The target is an endolysin, an enzyme of the kind that bacteriophages use to break down the bacterial cell wall; the sequence shown may be one domain of it.

Target sequence: MQKRNKLAGGLLALAMGIAAGYEGYRTIAYPDVGNVWTICYGETAGVKRGDTATKQQCDSMLVRSLLKHNDPLTALPQMPPNVHLAVLDWTYNVGTGNARGSTLWKHLQQGEWDKACGQFTRWRFAAGKDCAKDKSCRGVYLRRVDEAALCRGEITPEQLITKLGSSLGDPDGATAQ

The site is assembled from separate stretches of the target chain. One is a largely nonpolar segment near its start, from Gly9 to Met16. Around it lie Gln56, Asp59, Ser60 and Val63, then Gln78, Pro81, Asn82 and Leu85, then Glu158, Ile161 and Thr162, and finally the stretch from Ser166 to Pro171. Most of this surface is greasy or small, with acidic side chains at Asp59, Glu158 and Asp170.

The binder is a 70-residue minibinder built from three helices.

Starting binder sequence: MRESFSASEFRELTRLVNEITARRHAGEPASALRPLIERARELPRRYVAAGHDGAFAQVLREFLFGELSQ

Backbone model:
């Protein structure tokens, strides 16, 4: 069985930059907009109030988490890099279960990239709010808009990482959220 | 002694990584991309020297000095 959509090398580096841009970087656990304890670059599994991590632990967690979220993508048709990065970021954010049950995923299974790229902005709800209309969670919606643009090739991974600002470029964590 | 690594250097690193990744995916051999790869290789050394010593730096080194040397 040939695996497609492997996440390694340059693509993994770009995915880390994007995720670090959106999730920020926190070494002390905090509650997200859904009141889920979160640490590092958006990690939630097993995270409790008062948990801490070093930068080295956070970076390693990010790599492992991105690889884990990429696992179901390896069964899809081979994606162009821009589509792959957008889908991975979306999957990382909404979870593999939600991603696999989506109309977006159906289009990926059929190799219908343009149709898949049109689906991201439907994923704009958090904590019962429409984030396109509610400023308290507008970042969720703006992330979907960015993922759609990346998917369509309207913005490059470098341009997106630059727009977001990246804690990966700052050894002190001065850009950490 | 720690060196600085500017925002423009980080942007250039990500630009080069993206260009190499896209052109490799399109089927270009690493030999056709040699000038880009050589330019990109200078940046991870400075990145680590500026205090960025973690998994991202390792991913970059494995890509630029491992995978693409083949």
């Amino acid at each position: 069985m040939q695996k497609r959509n492997k996440l390694a090398g340059g693509l993994l580096a770009l995915a880390m930059g994007i995720a670090a841009g959106y999730e920020g970087y926190r070494t002390i656990a905090y509650p997200d907009v859904g009141n889920v304890w979160t640490i590092c670059y958006g990690e939630t599994a097993g995270v409790k109030r008062g948990d801490t991590a070093t930068k080295q632990q956070c970076d390693s967690m990010l790599v492992r988490s991105l690889l884990k979220h990429n696992d179901p993508l390896t069964a899809l048709p081979q994606m162009p890099p821009n589509v792959h990065l957008a889908v991975l970021d979306w999957t990382y954010n909404v979870g593999t279960g939600n991603a696999r049950g989506s109309t977006l995923w159906k289009h990926l299974q059929q190799g219908e990239w343009d149709k898949a790229c049109g689906q991201f902005t439907r994923w704009r709800f958090a904590a019962g709010k429409d984030c396109a209309k509610d400023k308290s969670c507008r970042g969720v919606y703006l992330r979907r808009v960015d993922e759609a643009a990346l998917c369509r090739g309207e913005i490059t991974p470098e341009q997106l990482i630059t727009k977001l600002g990246s804690s990966l470029g700052d050894p002190d964590g001065a850009t950490a959220q | 002694m720690r060196e600085s690594f500017s925002a423009s250097e980080f942007r250039e690193l990500t630009r080069l990584v993206n260009e190499i990744t896209a052109r490799r995916h399109a089927g270009e051999p690493a030999s056709a991309l040699r000038p880009l790869i050589e330019r990109a290789r200078e940046l991870p050394r400075r990145y680590v020297a500026a205090g960025h010593d973690g998994a991202f730096a390792q991913v970059l080194r494995e890509f630029l000095f491992g995978e693409l040397s083949q």

In the starting model, helix 1 of the binder lays Phe10, Arg11, Thr14, Arg15, Val17, Asn18 and His25 along the target. Tyr47 on helix 2 and His52 in the following loop each hydrogen-bond through their side chains to the backbone of target Leu168. Helix 3 contributes Ala55, Phe56, Val59 and Phe63. Structures and effects alike are computed here; they are likely, but no experiment has verified them. Each step below starts from the parent sequence, meaning the best design up to that point.

## Step 1: F56L

When introduced into this binder, F56L is predicted to impair binding to the target severely. Binder Phe56, on helix 3, packs against target Ala13, Met16 and Leu168. With leucine there, the model no longer settles on a dependable placement of the binder, so no new contacts can be read. Leucine is also greasy but is smaller and lacks the aromatic ring, which suggests that this nonpolar patch needs the ring's broad face. The parent sequence is unchanged.

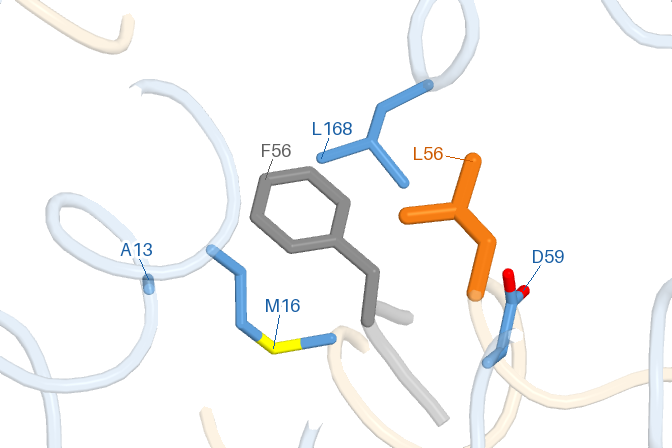
F56L on the binder, with the old side chain in gray, the new one in orange laid onto the earlier pose, and target residues Ala13, Met16, Asp59 and Leu168 in blue. The close-ups each come from a single predicted structure, whose polar contacts are dashed; the text counts only contacts that most of the models share.

## Step 2: F10W, R11L and V17Q

The predicted effect of F10W, R11L and V17Q together, judged against the parent sequence, is a large reduction in binding. All three positions lie on helix 1 of the binder. Phe10 packs on target Ser166, Leu168 and Gly169, Arg11 on Glu158 and Thr162, and Val17 on Gly10 and Leu14. The triple variant has no trustworthy pose. One plausible contributor is R11L, which removes a positive charge beside acidic Glu158, but the three mutations cannot be separated here. None is kept.

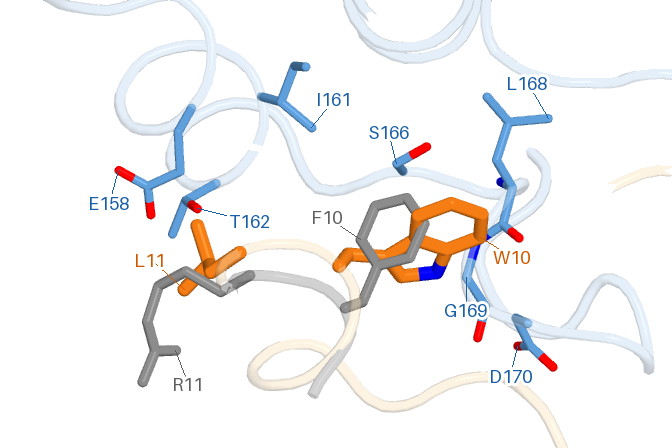
F10W and R11L laid onto the earlier pose, near target residues Glu158, Thr162, Leu168 and Gly169.

## Step 3: G51A, H52M and F56E

By the model's reckoning, the variant carrying G51A, H52M and F56E is a much weaker binder than the parent sequence. Gly51 and His52 sit in the loop after helix 2. Gly51 has no lasting contact with the target, while His52 hydrogen-bonds to the backbone of target Leu168 and packs on Gly169, Asp170 and Pro171. Phe56 again faces Ala13, Met16 and Leu168. The model finds no reliable arrangement for the variant. F56E would set a negative charge against a nonpolar patch, a likely cost, though H52M may share the blame. The parent sequence stands.

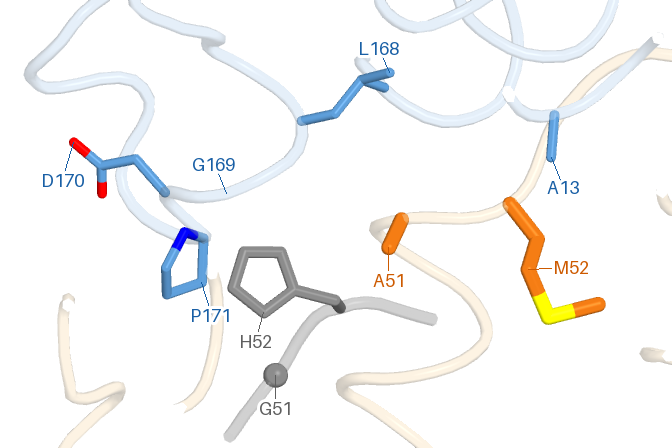
G51A and H52M laid onto the earlier pose, near target residues Leu168, Gly169, Asp170 and Pro171.

## Step 4: F10L, H52R and V59F

Against the parent sequence, F10L, H52R and V59F together are predicted to leave a far poorer binder. Phe10 packs on target Ser166, Leu168 and Gly169, and His52 holds the backbone of Leu168 and its neighbors. Val59, on helix 3, packs on target Leu12 and Ala13. Once more the predicted complex is too uncertain to yield contacts. Phenylalanine is much bulkier than valine and may not fit the space beside Leu12 and Ala13, but this trio does not show which change matters. All three are dropped.

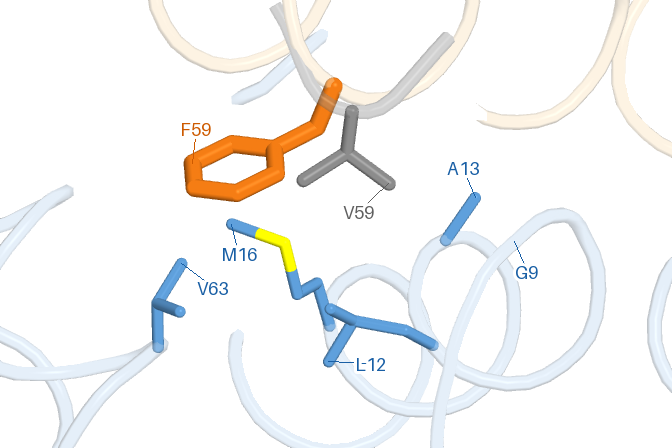
V59F laid onto the earlier pose, near target residues Gly9, Leu12, Ala13, Met16 and Val63.

## Step 5: F10E, N18D and A50L

When introduced into this binder together, F10E, N18D and A50L are predicted to impair binding severely. Phe10 and Asn18 are on helix 1, where Asn18 packs on target Leu14 and Pro157. Ala50, at the end of helix 2, makes only a slight contact with Pro171. No usable pose emerges for the variant. Two of the mutations add negative charge next to mainly uncharged target surface, which probably does not help, but their separate shares remain unknown. The parent sequence is still the starting design.

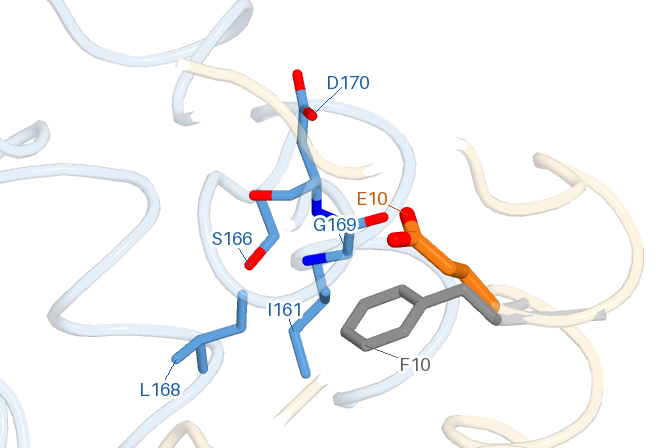
F10E laid onto the earlier pose, near target residues Ile161, Ser166, Leu168, Gly169 and Asp170.

## Step 6: N18S, A22F and F56Y

The predicted effect of N18S, A22F and F56Y together, judged against the parent sequence, is a clear improvement in binding. At position 18 on helix 1, serine keeps the contact with target Leu14 but gives up Pro157. One turn along, Ala22 has no lasting contact, whereas Phe22 packs on target Pro81, Asn82, Leu85 and Pro157. On helix 3, Tyr56 holds the same three neighbors as Phe56: Ala13, Met16 and Leu168. Binder Thr21 also gains Leu14.

The largest visible change is at position 22, where a big nonpolar side chain now covers surface that alanine is too small to reach. That may explain the gain, although the mutations were not tested apart. All three are carried forward, so the parent sequence now has Ser18, Phe22 and Tyr56.

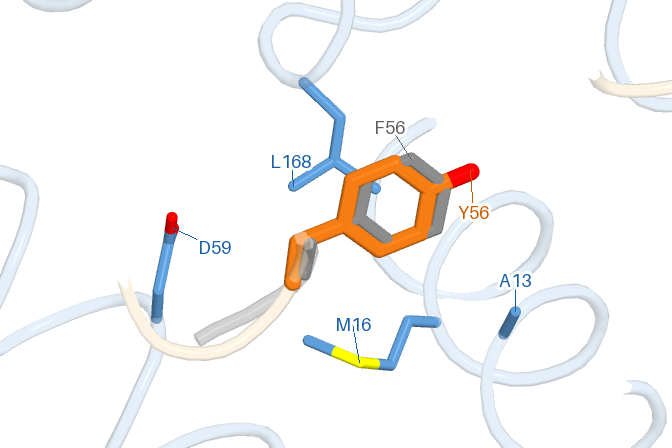
F56Y on the binder, near target residues Ala13, Met16, Asp59 and Leu168.

## Step 7: F5L, T14R and L60F

By the model's reckoning, the variant carrying F5L, T14R and L60F is a much weaker binder than the parent sequence. Position 5, ahead of helix 1, trades a slight contact with target Gly169 for a slight one with Asp170. Arg14 packs on Glu158 and Ile161 just as Thr14 does, and Phe60 on helix 3 makes firmer contact with Ala13 than Leu60.

The losses appear elsewhere. Phe10 gains Asp170 but leaves Leu168, Val17 leaves Leu14, and Tyr47 loses its hydrogen bond to the backbone of Leu168. The larger side chains at 14 and 60 may push the binder out of its preferred seat, but the trio cannot say which does so. None is kept.

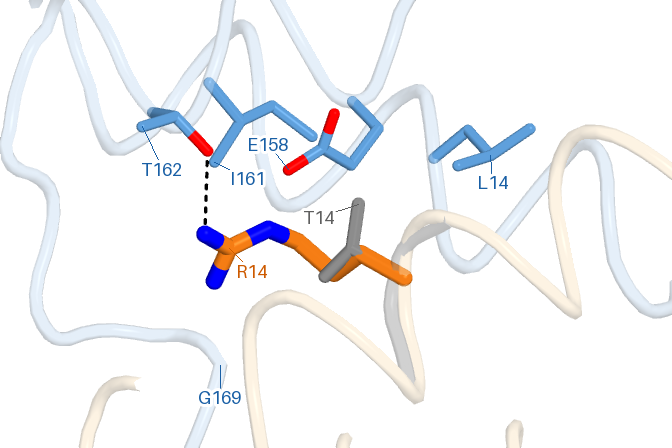
T14R on the binder, near target residues Leu14, Glu158, Ile161 and Thr162.

## Step 8: H25L

Against the parent sequence, H25L is predicted to leave binding essentially unchanged. His25, toward the end of helix 1, packs on target Pro80 and Pro81; Leu25 keeps only Pro81. Elsewhere Arg11 gains Glu158 and Thr21 gains Gly10. A nonpolar side chain is compatible with a proline surface, so leucine seems to serve about as well as histidine. The parent sequence keeps His25.

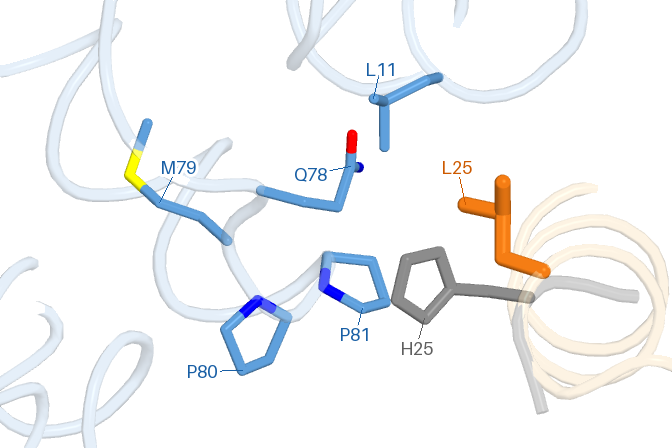
H25L on the binder, near target residues Leu11, Gln78, Pro80 and Pro81.

## Step 9: F22L

When introduced into this binder, F22L is predicted to have almost no effect on binding to the target. Phe22 touches Pro81, Asn82, Leu85 and Pro157, while the smaller Leu22 keeps Pro81 and Pro157. Ser18 gains Glu158 and Thr21 gains Gly10. The result suggests that this position asks for greasy bulk rather than an aromatic ring. Phe22 remains in the parent sequence.

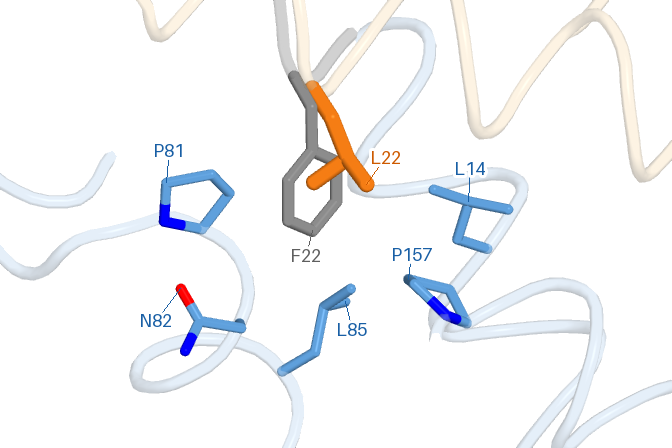
F22L on the binder, near target residues Leu14, Pro81, Asn82, Leu85 and Pro157.

## Step 10: T14V, F22H and D53E

The predicted effect of T14V, F22H and D53E together, judged against the parent sequence, is a large reduction in binding. Val14 keeps Glu158 and Ile161 and adds target Leu14. His22, by contrast, loses every lasting contact that Phe22 has, and Glu53, in the loop before helix 3, loses a slight touch on Gln56.

The whole binder also moves. Ser8 forms new hydrogen bonds to target Asp172, through both its backbone and its side chain, and Phe10 reaches Gly17. In exchange, Phe10 leaves Gly169, Ser18 leaves Leu14 and Thr21 leaves Leu11. Histidine is more polar than phenylalanine, a likely handicap at position 22, but the shift could have other causes in this group. The parent sequence is unaltered.

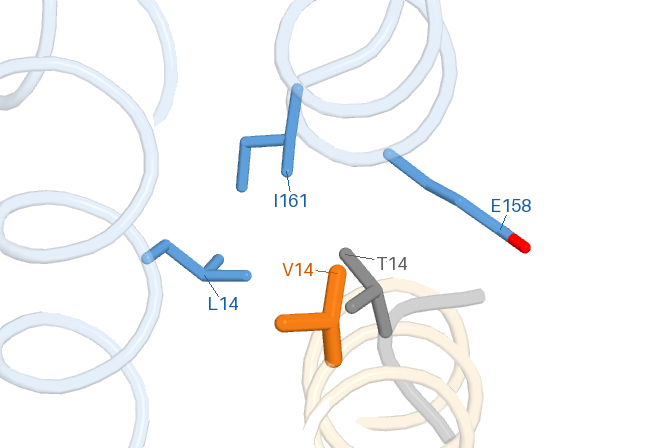
T14V on the binder, near target residues Leu14, Glu158 and Ile161.

## Step 11: R15N

By the model's reckoning, the R15N variant is about as good a binder as the parent sequence. Arg15 on helix 1 packs on target Glu158, and the shorter, uncharged Asn15 does the same. An opposite charge beside Glu158 looks helpful on paper, yet the prediction implies that this particular one is not essential. Arg15 stays.

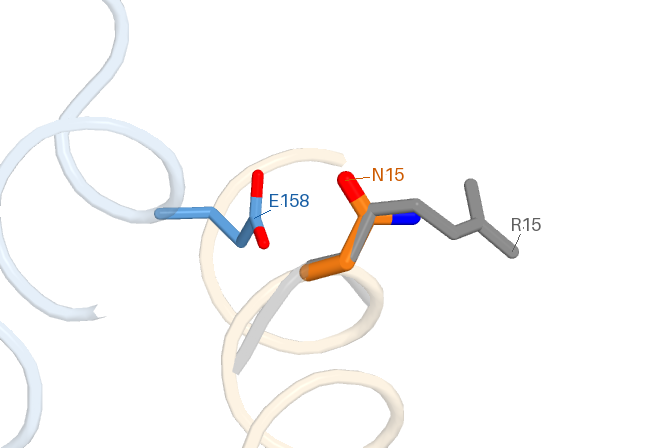
R15N on the binder, near target residue Glu158.

## Step 12: T14K, Y47F and F63L

Against the parent sequence, T14K, Y47F and F63L together are predicted to leave a far poorer binder. Thr14 packs on target Glu158 and Ile161. Tyr47 hydrogen-bonds to the backbone of Leu168 and packs on that residue, and Phe63 on helix 3 packs on Gly9 and Gly10. The variant's placement is too doubtful to interpret. Phenylalanine lacks tyrosine's hydroxyl, so Y47F must give up the side-chain hydrogen bond, one probable cost among three untested shares. None is adopted.

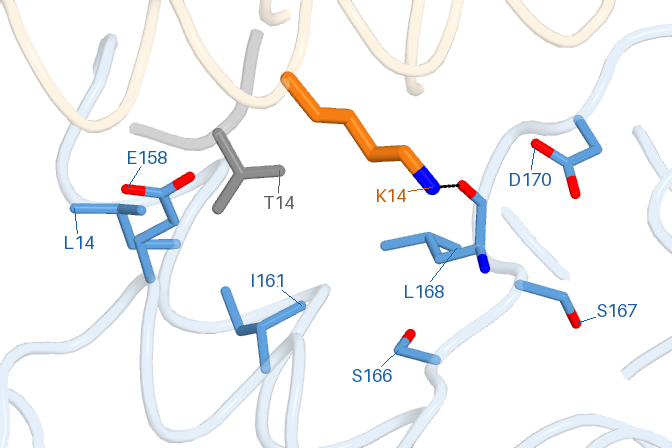
T14K on the binder, near target residues Leu14, Glu158, Ile161 and Leu168.

## Step 13: F10L, H25L and H52G

When introduced into this binder together, F10L, H25L and H52G are predicted to impair binding severely. Phe10 packs on target Ser166, Leu168 and Gly169, His25 on Pro80 and Pro81, and His52 on Asp170 and Pro171. The model offers no pose worth reading. H25L alone is nearly neutral in Step 8, so it is unlikely to be the whole cause. Glycine has no side chain with which to replace the contacts of His52, which makes H52G a suspect but not a proven one. The parent sequence is kept.

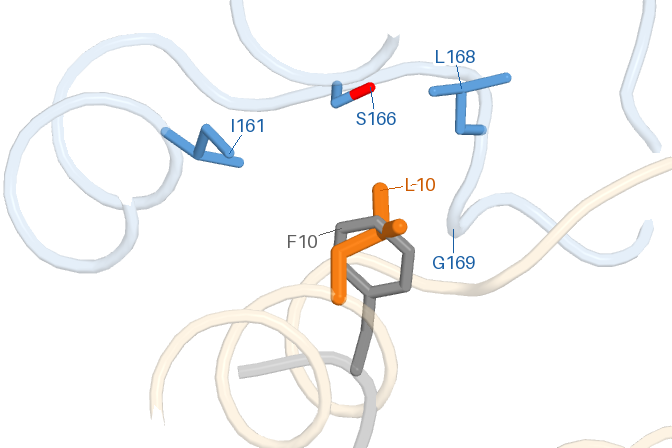
F10L laid onto the earlier pose, near target residues Ile161, Ser166, Leu168 and Gly169.

## Step 14: Y56S

The predicted effect of Y56S on binding, judged against the parent sequence, is a large reduction. Tyr56 packs on target Ala13, Met16 and Leu168, and with serine in its place the model loses confidence in how the two proteins fit together. Serine is small and polar, so it probably leaves this nonpolar patch uncovered. As a single mutation, this result points directly at position 56. Tyr56 remains.

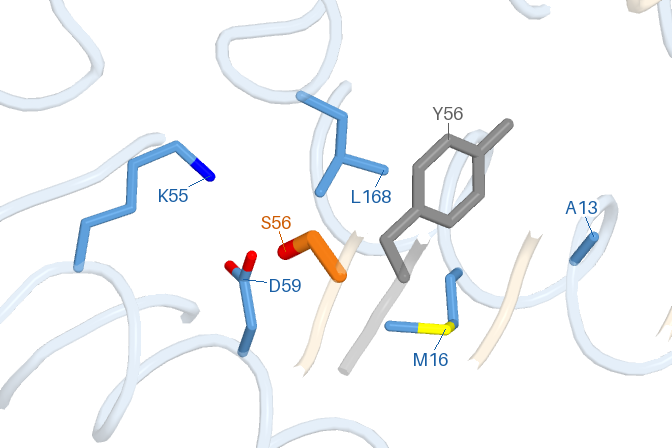
Y56S laid onto the earlier pose, near target residues Ala13, Met16, Asp59 and Leu168.

## Step 15: F10L

By the model's reckoning, the F10L variant is about as good a binder as the parent sequence. Phe10 packs on target Ser166, Leu168 and Gly169, whereas Leu10 retains only Gly169. Leucine is still nonpolar, and that may be enough at this position. F10L and H25L are thus each nearly neutral alone, so the collapse in Step 13 more likely involves H52G or the combination. Phe10 is retained.

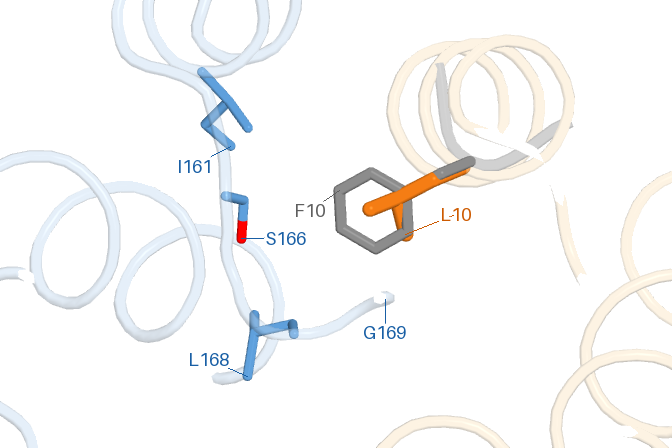
F10L on the binder, near target residues Ile161, Ser166, Leu168 and Gly169.

## Step 16: F63N

Against the parent sequence, F63N is predicted to leave a far poorer binder. Phe63, near the end of helix 3, packs on target Gly9 and Gly10; Asn63 keeps Gly9 but loses Gly10. Asparagine is smaller and polar, so it likely covers this part of the target less well than the aromatic ring. The mutation is not carried forward.

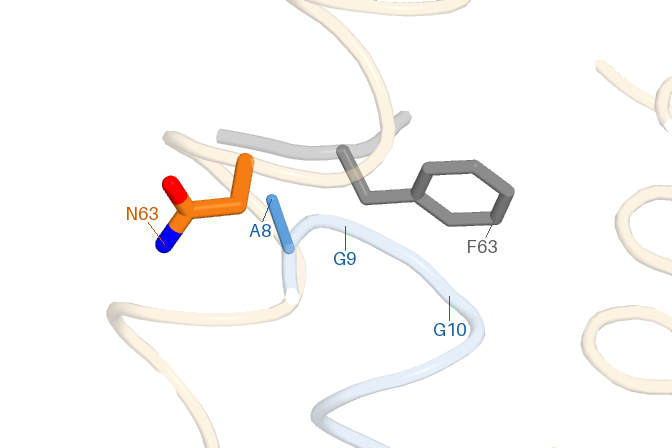
F63N on the binder, near target residues Ala8, Gly9 and Gly10.

## Step 17: T14H

When introduced into this binder, T14H is predicted to impair binding to the target. The loss is plain, though not among the most severe. His14 still packs on Glu158 and Ile161, and Arg11 gains Glu158. However, Tyr47 no longer packs on Leu168 and His52 no longer packs on Asp170. Histidine is bulkier than threonine, and its local contacts may come at the expense of those farther away. Thr14 stays.

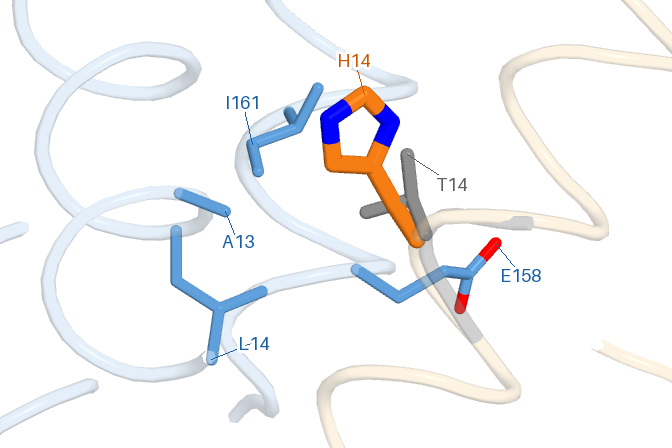
T14H on the binder, near target residues Ala13, Leu14, Glu158 and Ile161.

## Step 18: P44T

The predicted effect of P44T on binding, judged against the parent sequence, is a clear improvement. Neither Pro44 nor Thr44, on helix 2, has a lasting contact with the target, so the contacts do not explain the gain. Proline generally fits poorly within a helix, and threonine may support the binder's own fold better, but this is only an inference. P44T joins the parent sequence.

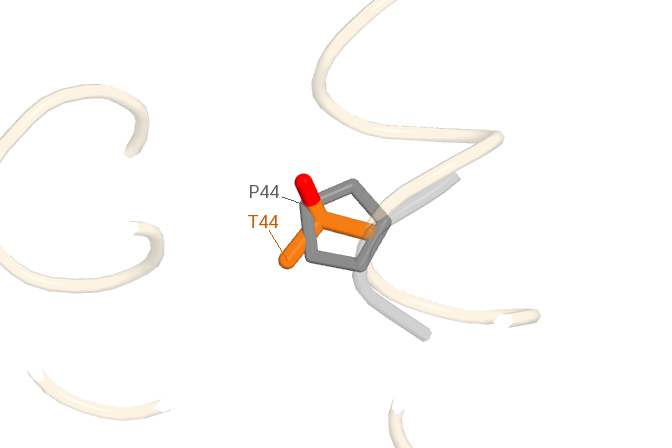
P44T on helix 2 of the binder, with no target residue close enough to be drawn.

## The final design

The best design overall carries N18S, A22F, P44T and F56Y, and is predicted to bind far better than the starting binder.

Final binder sequence: MRESFSASEFRELTRLVSEITFRRHAGEPASALRPLIERARELTRRYVAAGHDGAYAQVLREFLFGELSQ

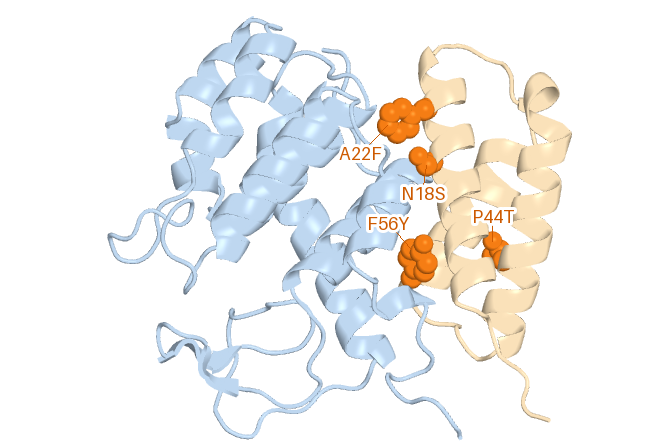
The whole final complex, with the target in pale blue, the binder in pale orange, and the side chains that differ from the start as orange spheres.

## What this target wants from a binder

The predictions favor an aromatic side chain at binder position 56, against target Ala13, Met16 and Leu168. Phenylalanine and tyrosine both appear in working models, while leucine and serine each fail severely as single mutations. Glutamate fails too, though only in company. Phenylalanine at position 63, over Gly9 and Gly10, is also favored: asparagine alone is very costly, and leucine is untested by itself.

Along helix 1, the need is for nonpolar cover with some freedom in its shape. Position 22 should reach Pro81 and Pro157, with phenylalanine or leucine predicted to do about equally well; histidine loses the contacts, in a group of mutations that fails. Position 10 accepts phenylalanine or leucine, and position 25 accepts histidine or leucine. Glutamate and tryptophan at position 10 occur only in failing groups, so their own effects remain open.

Beside Glu158, adding positive charge is not a dependable route to stronger predicted binding. Threonine is the best choice seen at position 14: histidine alone is worse, and arginine, lysine and valine appear only in groups that fail. Arginine at position 15 can give way to asparagine at little predicted cost.

Around Leu168 to Pro171, keeping Tyr47 and His52 is the cautious choice. Every variant that changes either one fares far worse, but always alongside other mutations. The same caution applies to Val59 beside Leu12 and Ala13. Finally, P44T shows that a position without target contacts can still matter to the prediction, so the binder's own framework deserves attention along with its interface.